# Nanobody substitutions against a Clostridiaceae Se/S carrier-like protein

The surface covered by the nanobody took in one face of a helix, a neighbouring stretch of β-sheet and the adjoining loops. It belonged to a putative Se/S carrier protein-like domain-containing protein from Clostridiaceae. All structures and outcomes here were computed, and nothing was measured at the bench.

Target sequence: MDKYIVITFESVNFAMQTESVLKGKELAHQIIPTPREITLSCGLSVKTAYENIDIIKELIEDKSIRTKKMYVFEGLGSNKTFKEM

Starting nanobody: EVQLVESGGGLVQPGGSLRLSCAASGFTFSTATMGWFRQAPGQEREFVALIKWDGGRADYSDSAKGRFTISRDNAKNTVYLQMNSLKPEDTGVYFCAALVRLNPFDPDDFPLYWGQGTQVTVSS

This is the structural model for those sequences.
């Protein structure tokens, strides 16, 4: 419930392309402003459920989406933690 | 109710300039990320420019860099797009977009809202 993935991108166009791919595969996702904890990335990111991680990895490997980094977020509010994958 | 109202579109000759405005209401503007997108007939909506709530970083598409400038005036709840050196390929409907923090108890939820659009036509 409190565990999700944030995908970052080199450009907003890559973020929007990823959103389109996930929509076409009917995977729940949300375009979000890139979290302030994450630097050196464009201003938009994609949030998706943690259970989608294997599908996201497959999409990166077959080059259907072009991403910069992925982060796992866990917890709520001030107890929220994250780590780069 | 979130509302985004674009204005400033029109007919302009190649090489001309236009300034688009987007008046926002129904949310806390100062914490929203604002942007501009455009859509030509028969094409997907494409990114033009984005500005975060702190006004520090703006992102631009390759076609907009060097010609377009996004800015915001938090006192007027308004985001602008200054478009210079306009080309026929800039023709389309320009949409204001907002990623809005509506629920203070869920800081990771930013629903995306769209305006109705304003027509920009660049033609001889």
């Amino acid at each position: 419930m409190d565990k999700y993935i944030v995908i970052t991108f080199e450009s907003v166009n890559f973020a929007m392309q990823t959103e389109s791919v996930l929509k076409g595969k009917e995977l729940a996702h949300q375009i979000i402003p890139t979290p302030r904890e994450i630097t050196l990335s464009c201003g938009l990111s994609v949030k998706t459920a943690y259970e989608n991680i294997d599908i996201i990895k497959e999409l990166i490997e077959d080059k259907s989406i072009r991403t910069k980094k992925m982060y796992v977020f866990e917890g709520l509010g001030s107890n929220k933690t994250f780590k780069e994958m | 109710e979130v509302q985004l109202v674009e204005s400033g579109g029109g007919l302009v000759q190649p090489g001309g300039s236009l300034r688009l405005s987007c008046a926002a209401s129904g949310f806390t503007f100062s914490t929203a990320t604002m942007g501009w997108f455009r859509q030509a007939p028969g094409q997907e909506r494409e990114f033009v420019a984005l500005i975060k709530w702190d006004g520090g970083r703006a992102d631009y598409s390759d076609s907009a860099k060097g010609r377009f400038t996004i800015s915001r005036d938090n006192a007027k709840n308004t985001v602008y797009l200054q478009m210079n050196s306009l080309k026929p390929e800039d023709t389309g409907v320009y949409f204001c977009a907002a990623l809005v923090r509506l629920n203070p108890f869920d800081p990771d939820d930013f629903p995306l809202y769209w305006g109705q659009g304003t027509q920009v036509t660049v033609s001889s």

In the starting design, the first lead, framework residues F37 and F47 lay against the target helix at M16 and V12. CDR2 reached target G43 and L44, while CDR3 covered the target strand from Q30 to P33 and extended to Y4.

## T33I/R57N/D59R

T33I/R57N/D59R, spanning CDR1 and CDR2, was predicted to destabilize the complex and was dropped. Binder D59 had rested on target V12 and hydrogen-bonded to the G43 backbone, which a long, oppositely charged arginine might disrupt. The mutant could not be placed reliably, so the cause stayed uncertain.

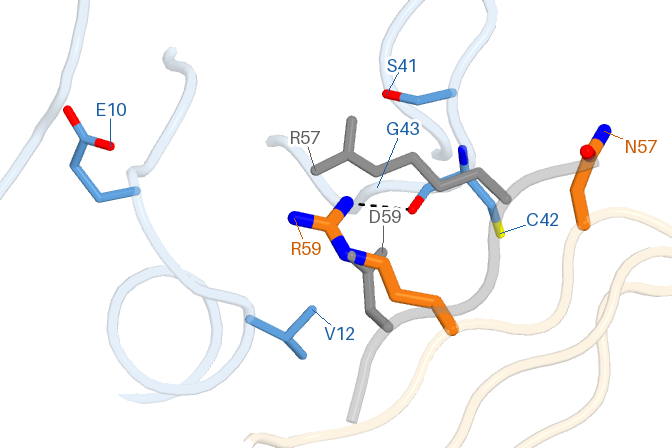
D59R and R57N near target V12 and G43, with old side chains gray, new ones orange and target residues blue. Dashes in these pictures mark polar contacts in a single prediction; the discussion ignores those that don't recur across predictions.

## K52S/D108Y

K52S/D108Y was expected to enhance affinity and became the current lead. In CDR2, serine gave up lysine's hydrogen bond to the target T34 backbone. In CDR3, aspartate had bonded to target Y4 and K47 and formed a salt bridge with K80. Tyrosine instead nestled among target Y4, P35, F73 and K80 and hydrogen-bonded to E37. That partly aromatic patch plausibly suited a ring, though this pair could not apportion the credit.

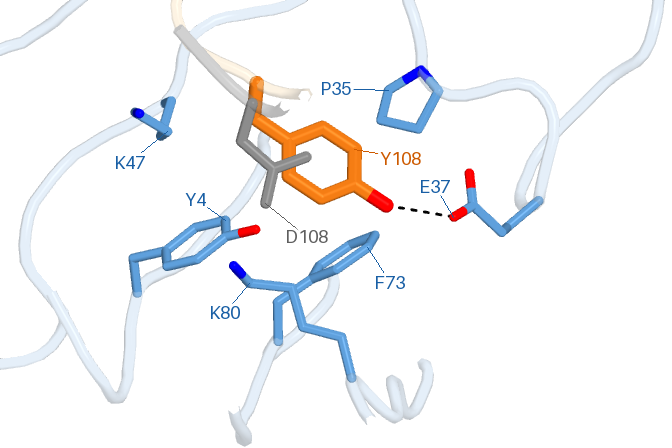
D108Y among target Y4, P35, E37, F73 and K80.

## F110Y

With F110Y in CDR3, the nanobody was less likely to bind, by the model. Phenylalanine had lain against target I32 and P33. Tyrosine kept P33 and made a backbone hydrogen bond to target Q30 but lost I32, suggesting that the added hydroxyl fitted this nonpolar spot poorly.

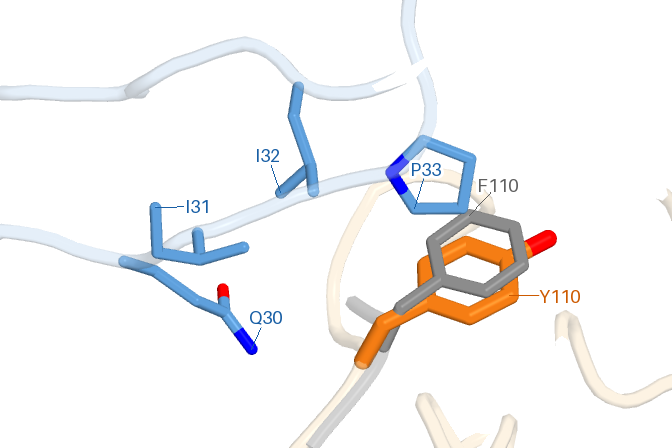
F110Y beside target Q30, I32 and P33.

## F110L

F110L gave a predicted loss. Leucine contacted target Q30 and I32 but not P33, and binder T33 lost its hold on P33 too. Each replacement had covered only half of the I32–P33 pair, a likely reason to prefer phenylalanine, which stayed.

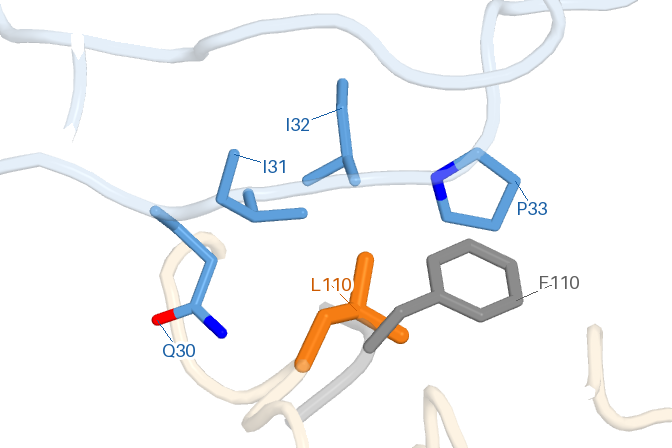
F110L along the target strand from Q30 to P33.

## D54S

The CDR2 substitution D54S was expected to reduce affinity and was not kept. Aspartate had formed a salt bridge with target R36, whereas neutral serine found no lasting partner. Losing the charge pair was the simplest explanation.

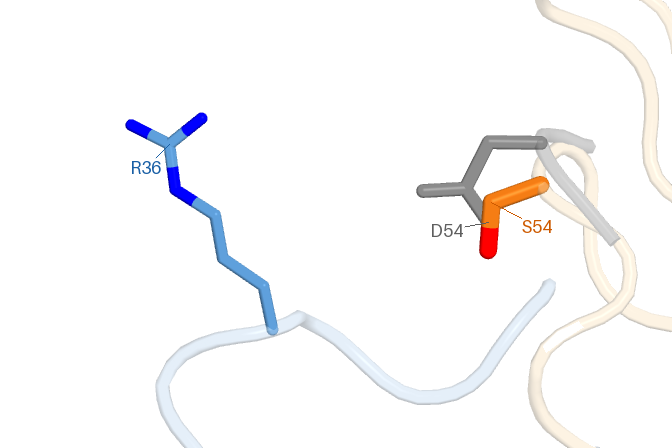
D54S near target R36.

## P111E

P111E in CDR3 was predicted to stabilize the complex and joined the current lead. Proline had only grazed target Q30, and glutamate made no persistent contact, so local contacts did not explain the gain. Elsewhere, binder R57 gained a hydrogen bond to the target S41 backbone, and binder D59 came off target C42. Removing proline's constraint may have let the loop settle differently.

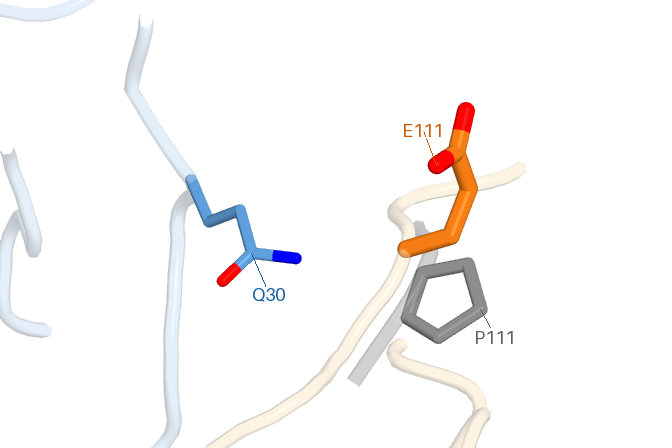
P111E near target Q30.

## L50W

A predicted loss followed from L50W in CDR2. Leucine had fitted against target G43 and L44, but tryptophan retained only L44. The indole was probably too bulky to sit close to the glycine, and leucine was retained.

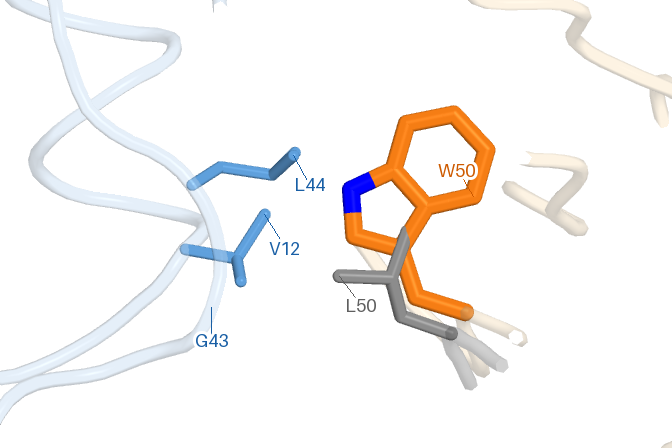
L50W facing target V12, G43 and L44.

## R57G

R57G left predicted affinity about the same, and the current lead stood. Glycine removed this CDR2 position's hydrogen bond to the target S41 backbone and put nothing in its place. That bond apparently contributed little, making it an unlikely source of the gain from P111E.

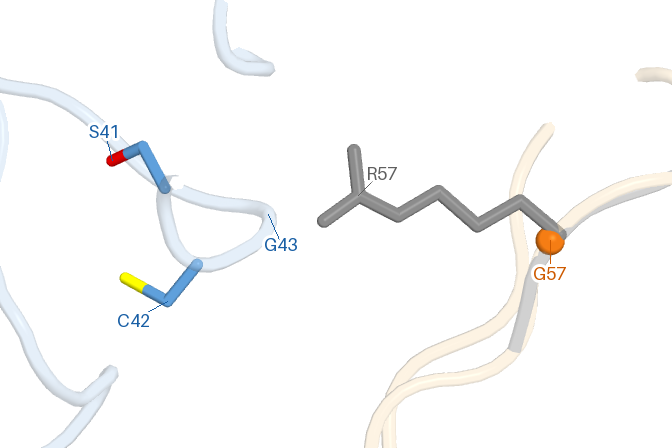
R57G beside target S41, C42 and G43.

## Y108D

The reversion Y108D was predicted to destabilize the complex. Tyrosine had been touching target Y4, I32, P35, F73 and K80 while hydrogen-bonding to E37. Aspartate reached only target Y4 and K47. This mutant isolated position 108 and supported keeping tyrosine, probably for its combination of a broad ring and a polar tip.

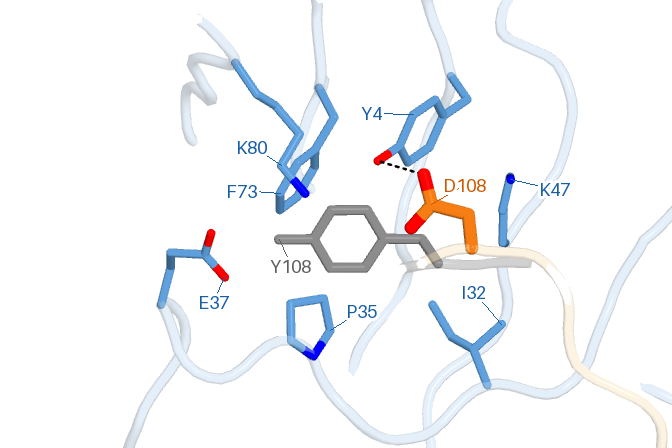
Y108D among target Y4, P35, E37, K47 and F73.

## D109L

By the model, D109L in CDR3 made binding less likely, so it was set aside. Aspartate had hydrogen-bonded to target Q30, which leucine merely brushed. Neighbouring binder Y108 also lost its hydrogen bonds to target E37 and K47, although it now leaned on K47. The aspartate may have helped position the loop as well as binding Q30.

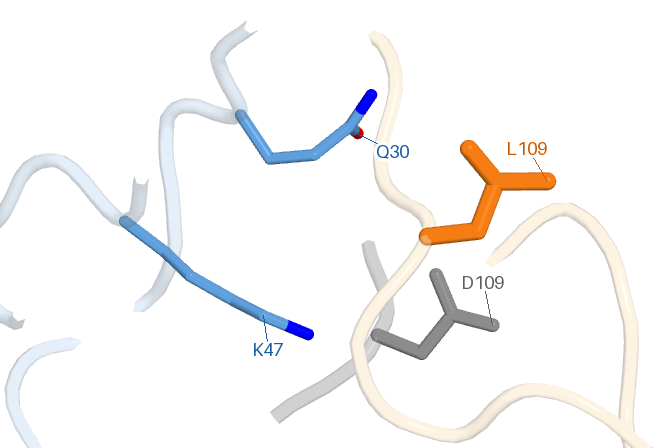
D109L near target Q30 and K47.

## D59F/L112W

D59F/L112W was expected to reduce affinity sharply and was discarded. In CDR2, phenylalanine traded the hydrogen bond to the target G43 backbone for packing against C42 and G43. In CDR3, leucine had scarcely met target M16, while tryptophan reached I31 and L44. Binder F47, R57 and Y108 lost hydrogen bonds to target N13, S41 and K47, respectively. Either bulky ring, or both, may have shifted the interface.

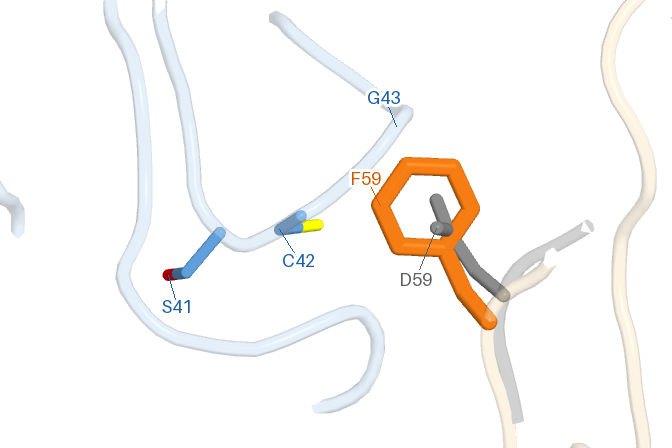
D59F against target S41, C42 and G43.

## L50I/Y108R/F110L

L50I/Y108R/F110L produced a large predicted loss, leaving the current lead unchanged. No dependable binding geometry emerged, so the new contacts were unknown. The original residues had covered target G43 and L44, the Y4–F73 patch and the I32–P33 pair. F110L had already been unfavorable alone, and disturbing the other sites probably compounded it.

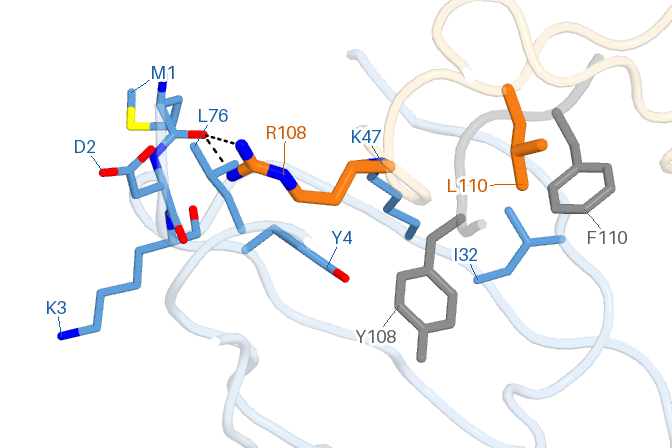
Y108R and F110L with target Y4, I32 and K47.

## W53E/R57W/A58T

The CDR2 mutant W53E/R57W/A58T was more likely to bind, by the model, and became the current lead. W57 lay against target G43, replacing arginine's bond to the S41 backbone. E53 gave up a faint contact with target R36, position 58 had no steady contact before or after, and binder L99 lost target I32. A flat ring on exposed glycine was a plausible benefit, but none of these substitutions was tested alone.

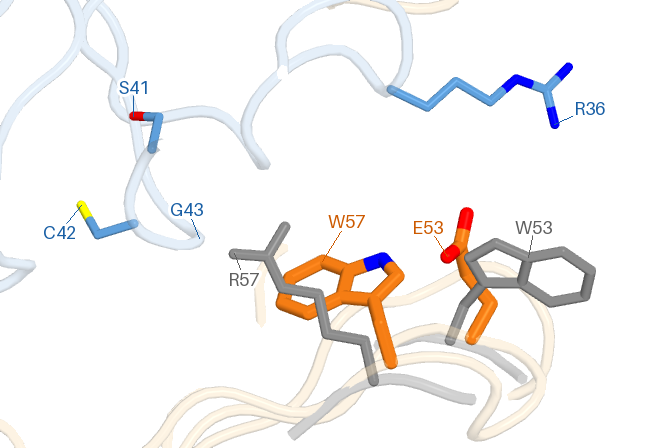
R57W and W53E near target R36, S41 and G43.

## T33I/D59Y/D109Q

T33I/D59Y/D109Q was predicted to destabilize the complex severely and was dropped. Binder T33 had touched target P33, while binder D59 and D109 had hydrogen-bonded to the target's G43 backbone and Q30. The model found no convincing placement for the mutant. Enlarging a contact residue in every CDR may have been too disruptive, but individual effects could not be separated.

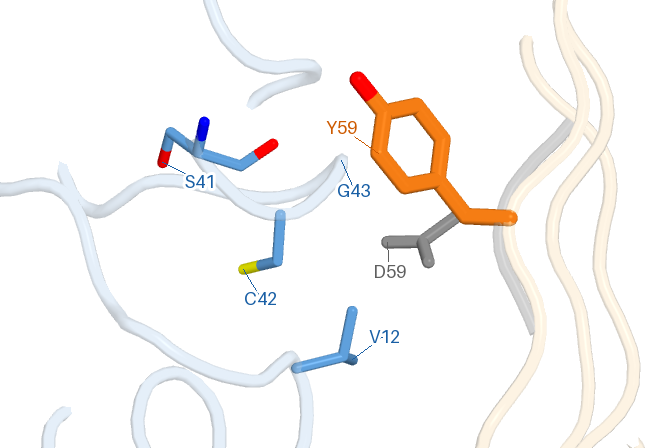
D59Y near target V12, C42 and G43, with the mutant laid onto the earlier design's pose.

## W57Y/D109L

Affinity was expected to fall with W57Y/D109L, and neither substitution was kept. Y57 preserved the packing on target G43 and added a hydrogen bond to its backbone. L109, however, lost the bond to target Q30, and binder Y108 lost target P35 and E37 amid other packing shifts. The resemblance to D109L alone pointed toward leucine, leaving tyrosine's effect unresolved.

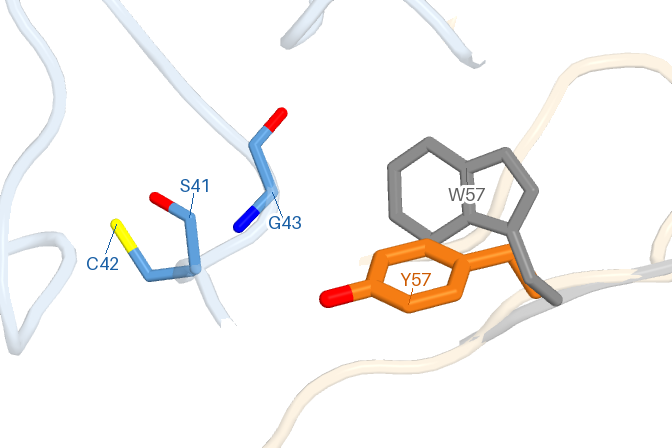
W57Y beside target S41, C42 and G43.

## L99W/D109Q

The CDR3 pair L99W/D109Q came out as a predicted loss. Leucine had rested on target I31 and P33, whereas tryptophan bonded to the I31 backbone and touched P33 and L44. Q109 lost the bond to target Q30 and only skimmed K47. Framework contacts along the target helix rearranged, and binder Y108 left target K80. The added bulk, the missing aspartate or both could have been responsible.

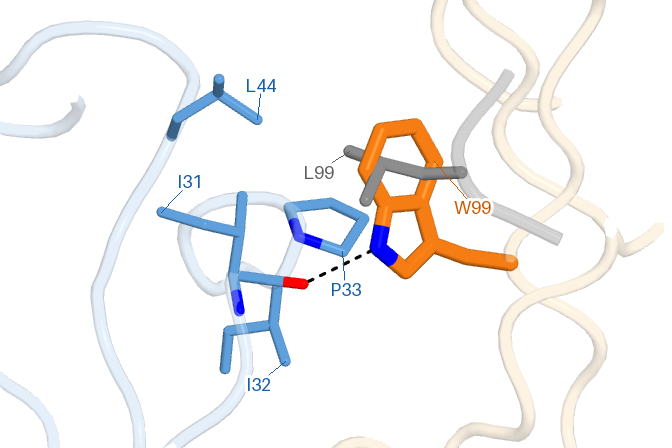
L99W against target I31, P33 and L44.

## The final design

The best design overall carried K52S/W53E/R57W/A58T/D108Y/P111E. By the model, it was far more likely to bind than the start, although its interface was predicted with only moderate confidence.

Final nanobody: EVQLVESGGGLVQPGGSLRLSCAASGFTFSTATMGWFRQAPGQEREFVALISEDGGWTDYSDSAKGRFTISRDNAKNTVYLQMNSLKPEDTGVYFCAALVRLNPFDPYDFELYWGQGTQVTVSS

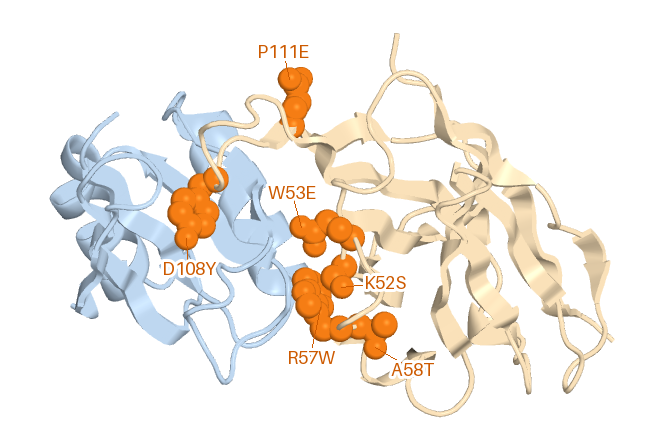
The whole final complex, with the target pale blue, the binder pale orange and side chains that differ from the start as orange spheres.

## What the predictions favored

In CDR3, the predictions favored aromatic rings flanking a short polar residue. Tyrosine at 108 covered the target's Y4, P35 and F73 patch while bonding to E37, aspartate at 109 bonded to target Q30, and phenylalanine at 110 spanned target I32 and P33. Glutamate was preferred to proline at 111 despite making no steady contact.

In CDR2, they favored leucine at 50 against target G43 and L44, and aspartate at 54 opposite target R36. The best design also had aspartate at 59 bonded to the target G43 backbone and tryptophan at 57 lying on that glycine, though support for both came from combined substitutions. Binder T33 and L99 met target P33, and framework F37, F47 and W114, never varied, covered the target helix at V12 and M16.

The changes to avoid, by the model, were tryptophan at 50, loss of the aspartate at 54 or 109, and the tested replacements of Y108 and F110. Larger residues at 59, 99 and 112 appeared only in unfavorable combinations and warranted caution, since new packing there came with lost hydrogen bonds elsewhere.